# Fitting a minibinder to a Hahella integron gene cassette protein

The starting design is a minibinder of 93 residues that lays two helices against its target, an integron gene cassette protein from Hahella.

Target sequence: MNKDIWLIYHKSSLSPRSSINMDGSDYMVGVSAVPAREMMEAIELFKEHLREDYMAPMELWKCVKWGSGDYGLESEIGADIEESVTLAQASNTTITTGISSEFLADLEEELVAVKPG

Starting binder: SSEERAKRIAKRFIENLEEVLEPYLGSDEFDPEVALKIKKRLISTILNFKFLARHGKLPVSDEFLEVADEIAKSVVRDKEKVREYLEKLKKLV

Here is the predicted structure of the unmutated complex.
């Protein structure tokens, strides 16, 4: 019986030990692709995956099945989600990607630093 | 500068890879279950670096990314190639 891929949109903490923390961030916002037979299983596997990498969920925004057509895919992030799903299917493991809090802060700083005129 | 930022992030990425690989490289034993778990974590770490580089517009060479992928491919097969490729990544930063 094949598993579905569940997309979990979330904000989660990062620690200095998190393998995906490459810039000293305190949190990330992103999407996890989770192979699971049902939604509640996906959420539990997602939490375990985060804990193994020294992370914790802060906010869980959305959990949808891949193929349902409700991904919020309107940018380059959509291409990354498709890649994450492919890797999750191939590896039978949770794949998490996202934007770090330091990157978000840098983006806001750059927008503020743009001089009028 | 964005070049200095890219170097810091790339160096931290390499450090993160080394931390993930430490149980594998520090052991004389081959355990395929351990090697597979490490490979899965490497794939996730590398994918997230690529995501950060693309969306953060970090100037990272195609060669750097290719060598990182070779580490993940080698981890089940060849511990010495993993070490060789880690050193190559450090030289590319």
């Amino acid at each position: 019986m094949n598993k579905d891929i569940w997309l979990i949109y979330h904000k989660s903490s990062l620690s200095p030990r998190s393998s995906i923390n490459m810039d000293g961030s305190d949190y990330m916002v992103g999407v996890s692709a989770v192979p699971a037979r049902e939604m509640m299983e996906a959420i539990e596997l997602f939490k375990e995956h985060l804990r193994e990498d020294y992370m914790a969920p802060m906010e869980l925004w959305k959990c949808v099945k891949w193929g349902s057509g409700d991904y919020g895919l309107e940018s380059e992030i959509g291409a990354d989600i498709e890649e994450s799903v492919t890797l999750a299917q191939a590896s039978n493991t949770t794949i998490t990607t996202g934007i770090s809090s330091e990157f978000l802060a840098d983006l806001e700083e750059e927008l503020v630093a743009v001089k009028p005129g | 500068s964005s070049e200095e930022r890219a170097k810091r992030i790339a160096k931290r990425f390499i450090e993160n890879l080394e931390e993930v690989l430490e149980p594998y490289l520090g052991s004389d034993e081959f355990d395929p279950e351990v090697a597979l778990k490490i490979k899965k974590r490497l794939i996730s770490t590398i994918l997230n670096f690529k995501f950060l580089a693309r969306h953060g517009k970090l100037p990272v060479s195609d060669e750097f990314l290719e060598v990182a992928d070779e580490i993940a491919k080698s981890v089940v097969r060849d511990k010495e190639k993993v070490r060789e490729y880690l050193e190559k990544l450090k030289k590319l930063v």

The binder's first helix runs along the target's loop from Pro16 to Met22. Its second helix crosses the target strand from Ile95 to Ile99 and meets the surrounding helices, where binder Arg41 and Arg54 form salt bridges with target Asp53 and Asp80.

Every structure and every effect on binding described here comes from computation, not experiment. Each mutant is built on the running best and compared with it.

## Along the second helix and its neighbor

Binder Lys40, on the second helix, rests against Thr93 in a target loop. The swap K40Y is flagged as probably tighter than the starting design. Tyr40 leans on target Ser91, at the end of a helix, perhaps because a flat ring covers this edge better than a flexible lysine. Nearby contacts shift too, with binder Phe51 reaching target Ile77 and binder Leu47 leaving target Leu87. K40Y carries forward.

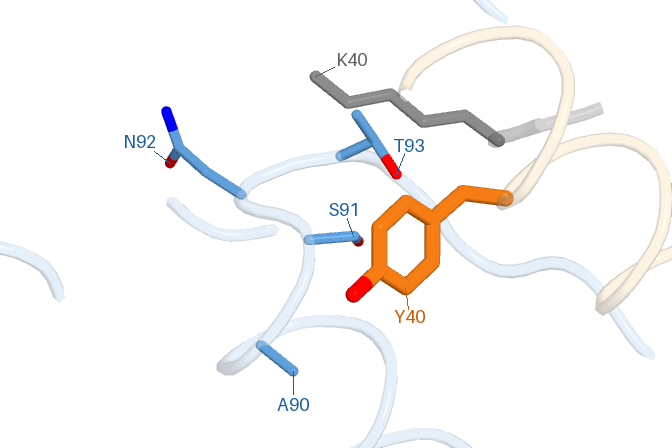
K40Y beside target Ser91 and Thr93, with the old side chain in gray, the new one in orange and target residues in blue. The close-ups each come from a single predicted structure, whose polar contacts are dashed; the text follows the consensus of the predictions, so the two can differ.

The next mutant combines R12M, V20I and L52Y. Binder Arg12 hydrogen-bonds to the target's Pro16 backbone and lies against Met22, while Val20 grazes target Ser19 and Leu52 touches target Phe103. Following these swaps, the binder is predicted to bind less tightly. Ile20 settles against Ser19 and Tyr52 adds a hydrogen bond to target Asp23, but Met12 cannot make the bond to Pro16. That loss may contribute, though the swaps cannot be judged separately. All are dropped.

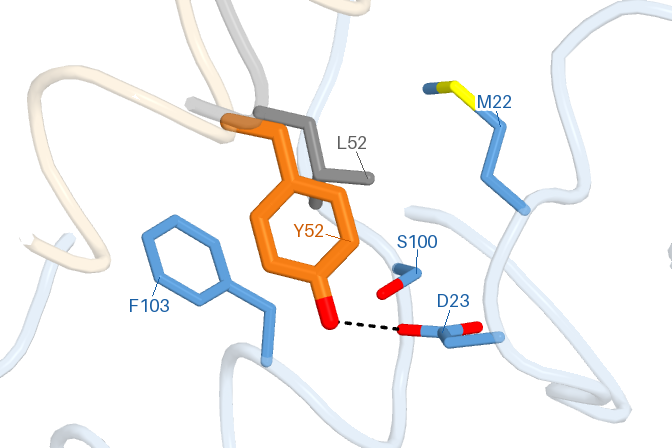
L52Y with target Met22, Asp23, Ser100 and Phe103.

Binder His55 touches and hydrogen-bonds to target Glu76. Introduced into the running best, H55Y produces no net change in predicted binding. Tyr55 turns to target Ile99 and Phe103, apparently trading a polar contact for hydrophobic ones of similar worth. Histidine stays.

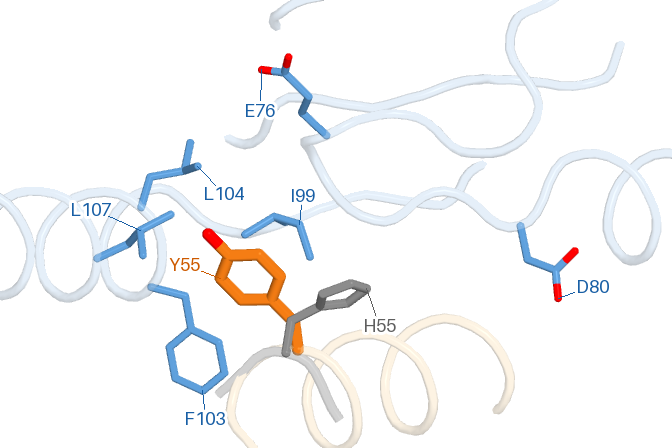
H55Y among target Glu76, Ile99, Phe103 and Leu107.

R41K and S44N come together. Binder Arg41 lies against target Asp53 in a salt bridge, and Ser44 only brushes target Ile20 and Thr96. For this mutant, computed affinity rises sharply. Lys41 keeps the salt bridge, while Asn44 reaches target Ile95 and hydrogen-bonds to the Thr96 backbone. An amide is a natural partner for an exposed strand edge, so Asn44 is a plausible source of the gain, although this pair does not isolate it. Both swaps join the running best.

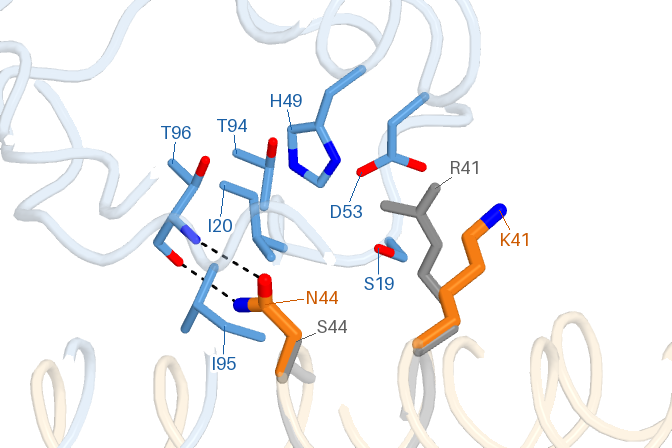
R41K and S44N with target Asp53, Ile95 and Thr96.

Binder Phe51 sits against target Ile77, Asp80, Gly98 and Ile99. In the model, F51V renders the binder stickier toward the target. Val51 makes only glancing contact with Asp80, Gly98 and Ile99, while binder His55 now reaches Ile99. The smaller side chain may let the helix settle more comfortably, but the contacts alone do not explain the gain. F51V is kept.

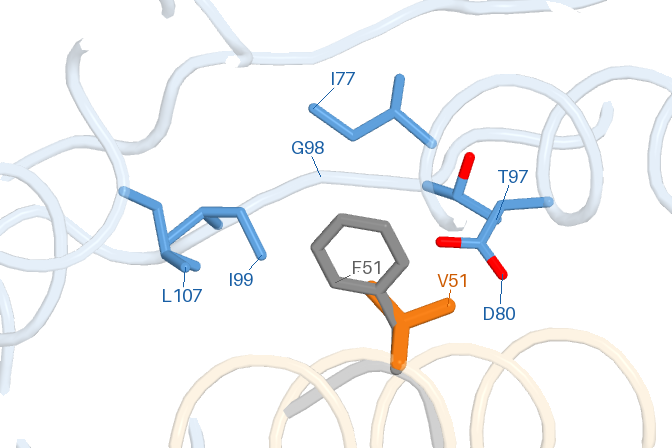
F51V near target Ile77, Asp80, Gly98 and Ile99.

Another mutant brings L47F, L52T and H55N. Binder Leu47 touches target Thr97 and Leu52 touches Phe103, while His55 meets Glu76, Ile99 and Leu107 and hydrogen-bonds to Glu110. With these swaps introduced, predicted affinity falls. Phe47 spreads across the target from Asp80 and Leu87 to the strand, and Thr52 still meets Phe103. Asn55, however, exchanges the histidine's contacts for a hydrogen bond to the target's Gly78 backbone, and binder Asn48 loses its bond to the Gly98 backbone. Those losses may outweigh the added contact, and none of the swaps is kept.

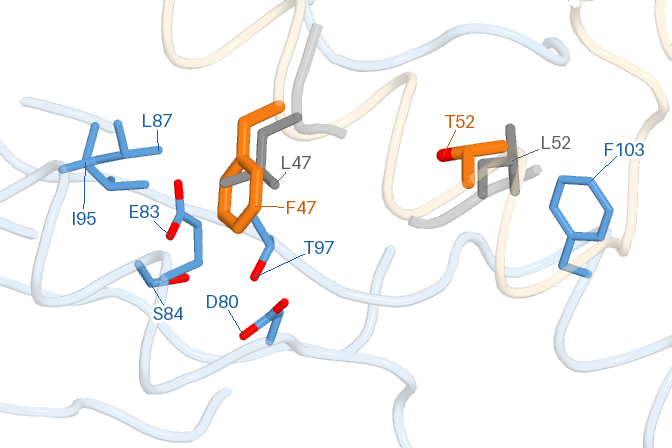
L47F and L52T with target Asp80, Leu87, Thr97 and Phe103.

## Around target Met22 and Phe103

Binder Phe49 rests on target Met22. F49L comes out as probably indistinguishable from the running best. Leu49 touches the same methionine, suggesting that this spot accepts a hydrophobic side chain with or without a ring. Phe49 remains.

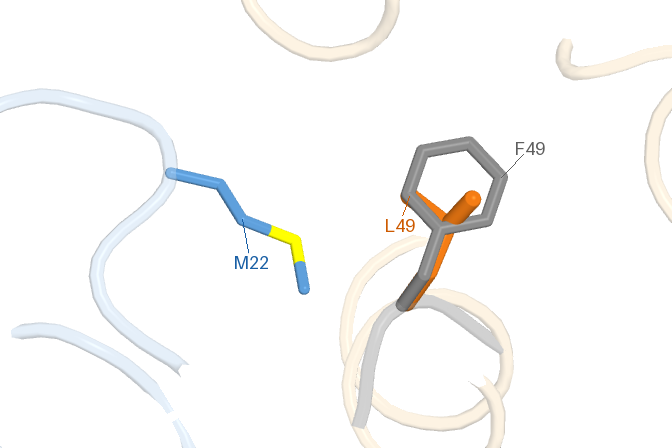
F49L next to target Met22.

Binder Leu52 lies against target Phe103. Following L52N, the binder is expected to bind about as tightly as the running best. Asn52 touches target Ile99 and Phe103 and hydrogen-bonds to Ser100 and the Gly98 backbone, but binder Arg5 and Ile9 lose touch with Phe103. The new bonds may just repay those losses and the cost of taking an amide out of water. Leucine stays.

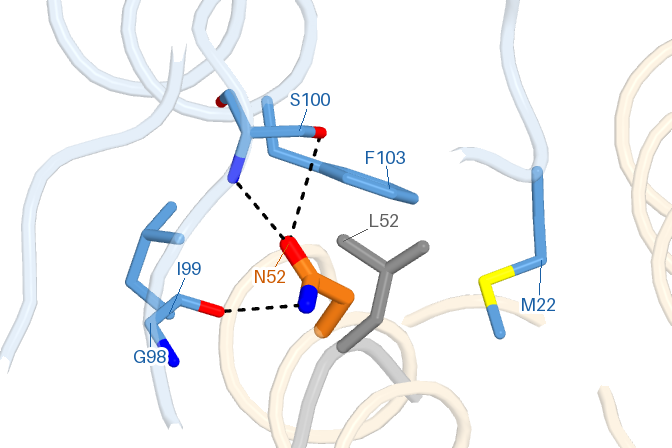
L52N with target Gly98, Ile99, Ser100 and Phe103.

On the first helix, binder Arg12 bonds to the target's Pro16 backbone and leans on Met22. Introduced into the running best, R12Y produces no net change in modelled binding. Tyr12 keeps a hydrogen bond to Pro16 and lies along target Asn21, Met22 and Asp23. Elsewhere, binder Ile9 leaves Asp23 and Asn48 loses its bond to the target's Thr96 backbone, which may cancel any benefit. The swap is set aside.

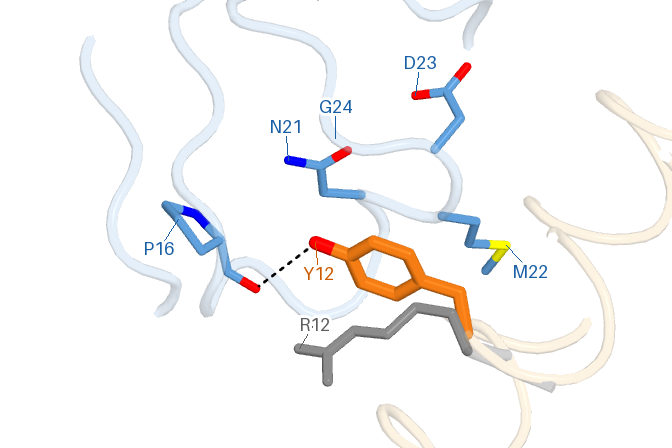
R12Y along target Pro16, Asn21, Met22 and Asp23.

## Target Asp53 and the strand edge

K41F and L47V alter binder Lys41, the salt-bridge partner of target Asp53, and Leu47, which touches target Thr97. For this mutant, predicted affinity falls steeply. Phe41 lies against target Glu52 with no charge to offer that acidic patch, and Val47 touches Leu87 in place of Thr97. The broken salt bridge is a likely cost, but the shorter side chain at 47 may share the blame. Neither swap is kept.

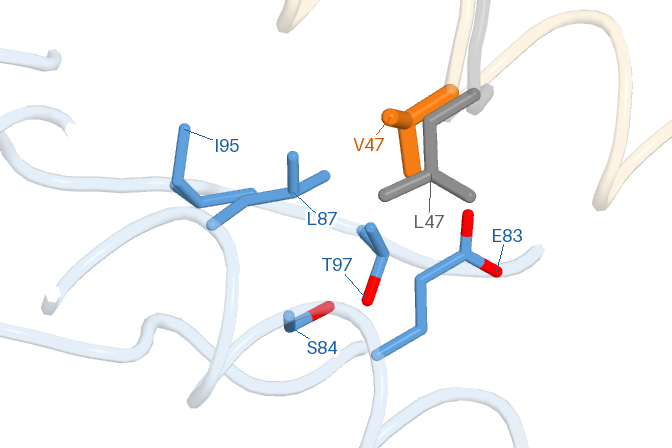
L47V near target Leu87, Ile95 and Thr97.

Binder Asn44 touches target Ile95 and hydrogen-bonds to the Thr96 backbone. N44W is predicted to render the binder far less sticky toward the target. Trp44 contacts target Ile20, His49, Asp53, Ile95 and Thr96, yet the backbone bond is gone, as is the one from binder Asn48 to target Gly98. The bulky ring probably disturbs the close approach these bonds need. Asn44 stays.

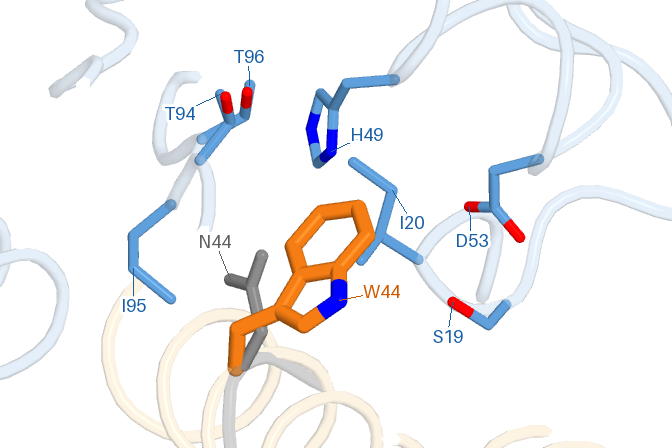
N44W among target Ile20, His49, Asp53, Ile95 and Thr96.

## The flanks of the interface

Binder Phe13, on the first helix, sits against target Met22. With F13L introduced, computed affinity falls. Leu13 still meets Met22, but its surroundings rearrange: binder Leu52 gains Met22 and Lys57 gains target Phe103, while Arg5 leaves Phe103 and His55 leaves Ile99. The larger ring may fill this space better and hold its neighbors in place, so Phe13 is retained.

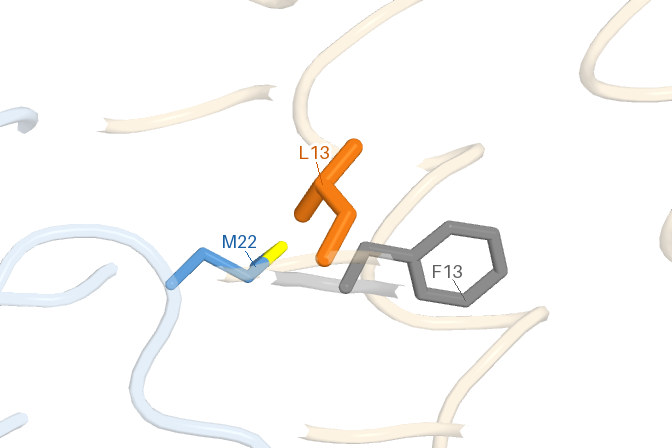
F13L next to target Met22.

H55Y returns in the current background, where binder His55 touches target Glu76, Ile99 and Leu107 and bonds to Glu110. It is flagged as probably indistinguishable from the running best. Tyr55 lies against target Ile77, Ile99 and Leu107, so hydrophobic contact again seems to offset a lost hydrogen bond. His55 remains.

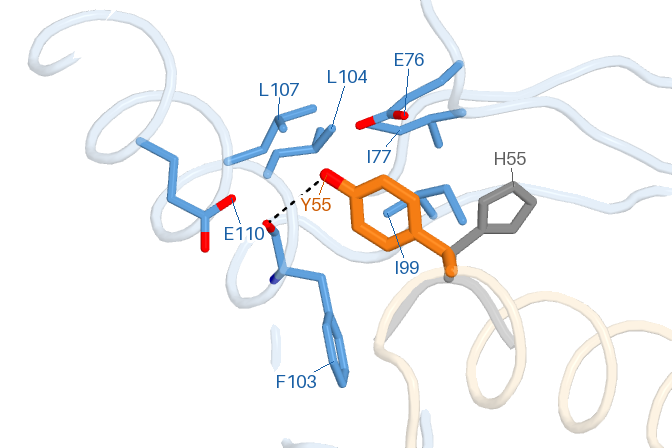
H55Y with target Glu76, Ile77, Ile99, Leu107 and Glu110.

R5Q and F49Y change binder Arg5, now resting on target Phe103, and Phe49, on target Met22. Following these swaps, the binder is predicted to bind much less tightly. Gln5 finds no lasting contact with the target. Tyr49 still touches Met22 but adds a hydroxyl where the nonpolar phenylalanine and leucine perform alike. Burying that hydroxyl could be costly, as could losing the arginine, and this mutant cannot separate the two. Both are dropped.

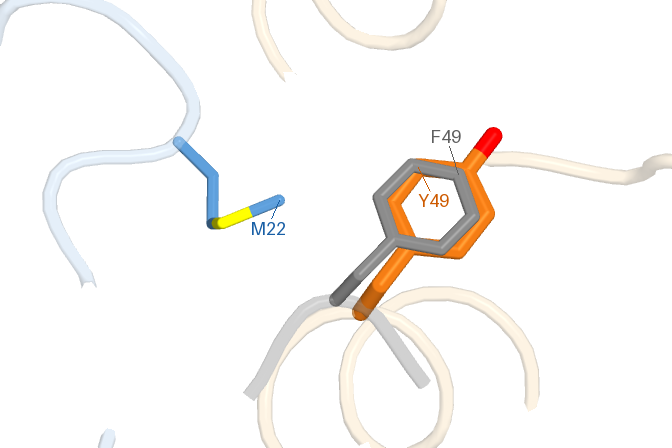
F49Y next to target Met22.

## The middle of the second helix

Binder Lys41 pairs with target Asp53. Introduced alone into the running best, K41L produces a loss in predicted binding. Leu41 forms no salt bridge and only skims target Ser19. With no other swap involved, this is the clearest sign that a positive charge suits the position. Lysine stays.

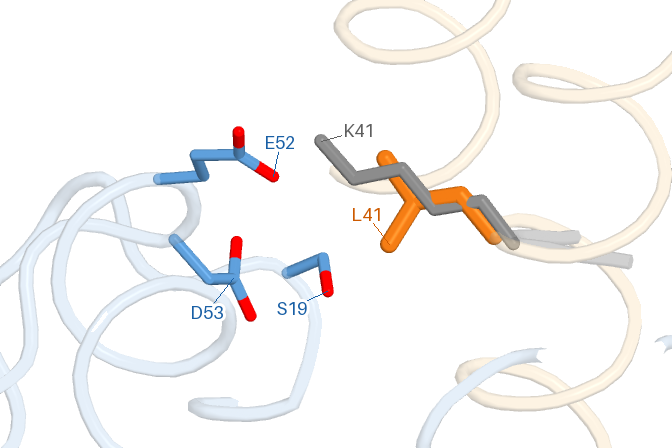
K41L near target Ser19, Glu52 and Asp53.

R12K, T45A and L47H arrive together. Binder Arg12 holds the target's Pro16 backbone and Met22, Thr45 lightly brushes target Ser19, Ile20 and Met22, and Leu47 touches target Thr97. For this mutant, predicted affinity rises. Lys12 preserves the arginine's contacts, and Ala45 nestles against Ser19. His47 hydrogen-bonds to Thr97 and lies against target Asp80, Glu83, Ser84, Leu87 and Ile95. A polar ring plausibly suits this mix of acidic and hydrophobic groups, though no swap can be credited alone. All three carry forward.

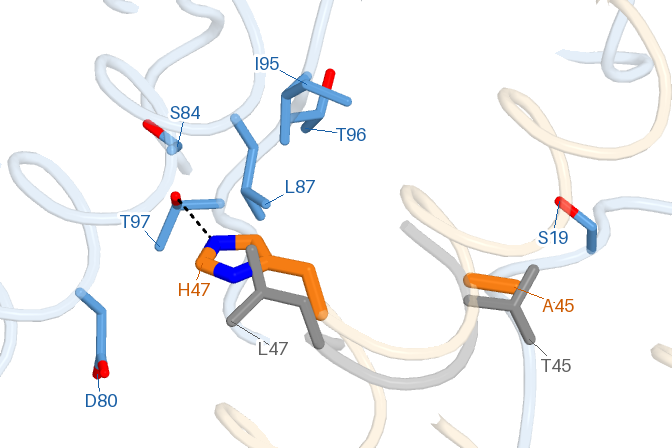
L47H and T45A with target Ser19, Asp80, Ser84, Leu87, Ile95 and Thr97.

## What the predictions favor

That mutant is the best design overall, carrying R12K, K40Y, R41K, S44N, T45A, L47H and F51V. Its interface is modelled with confidence, and it is predicted to bind far better than the starting design.

Final binder: SSEERAKRIAKKFIENLEEVLEPYLGSDEFDPEVALKIKYKLINAIHNFKVLARHGKLPVSDEFLEVADEIAKSVVRDKEKVREYLEKLKKLV

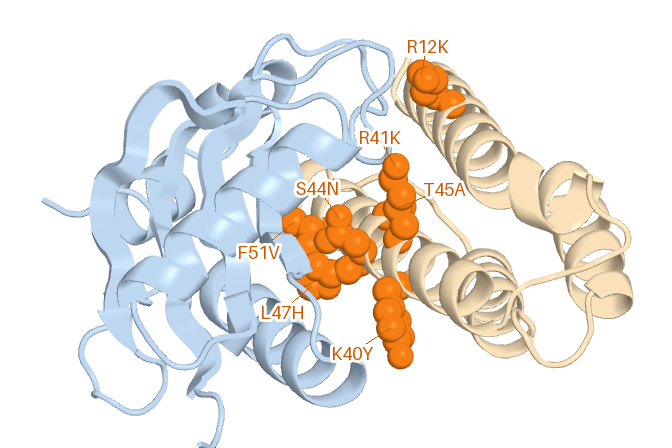
The whole final complex, with the target in pale blue, the binder in pale orange and side chains that differ from the start as orange spheres.

At the center, the predictions favor compact amides along the target's strand, with binder Asn44 and Asn48 bonding to the backbone of Thr96 and Gly98. They also favor a positive charge at binder position 41, facing target Asp53, while Arg54 pairs with target Asp80. Tyrosine does better than lysine at 40, and valine better than phenylalanine at 51. Alanine at 45 and histidine at 47 fit well, though they are supported only as part of a group.

Target Met22 appears to want hydrophobic partners: phenylalanine at binder position 13, and phenylalanine or leucine at 49. Position 12 accepts long side chains that can donate a hydrogen bond to the target's Pro16 backbone. Position 52 tolerates leucine or asparagine, and 55 histidine or tyrosine.

The predictions argue against tryptophan at 44, a hydrophobic residue at 41, leucine at 13 and the pairing of R5Q with F49Y. On this target they favor well-placed polar bonds and a comfortable fit over simply touching more surface.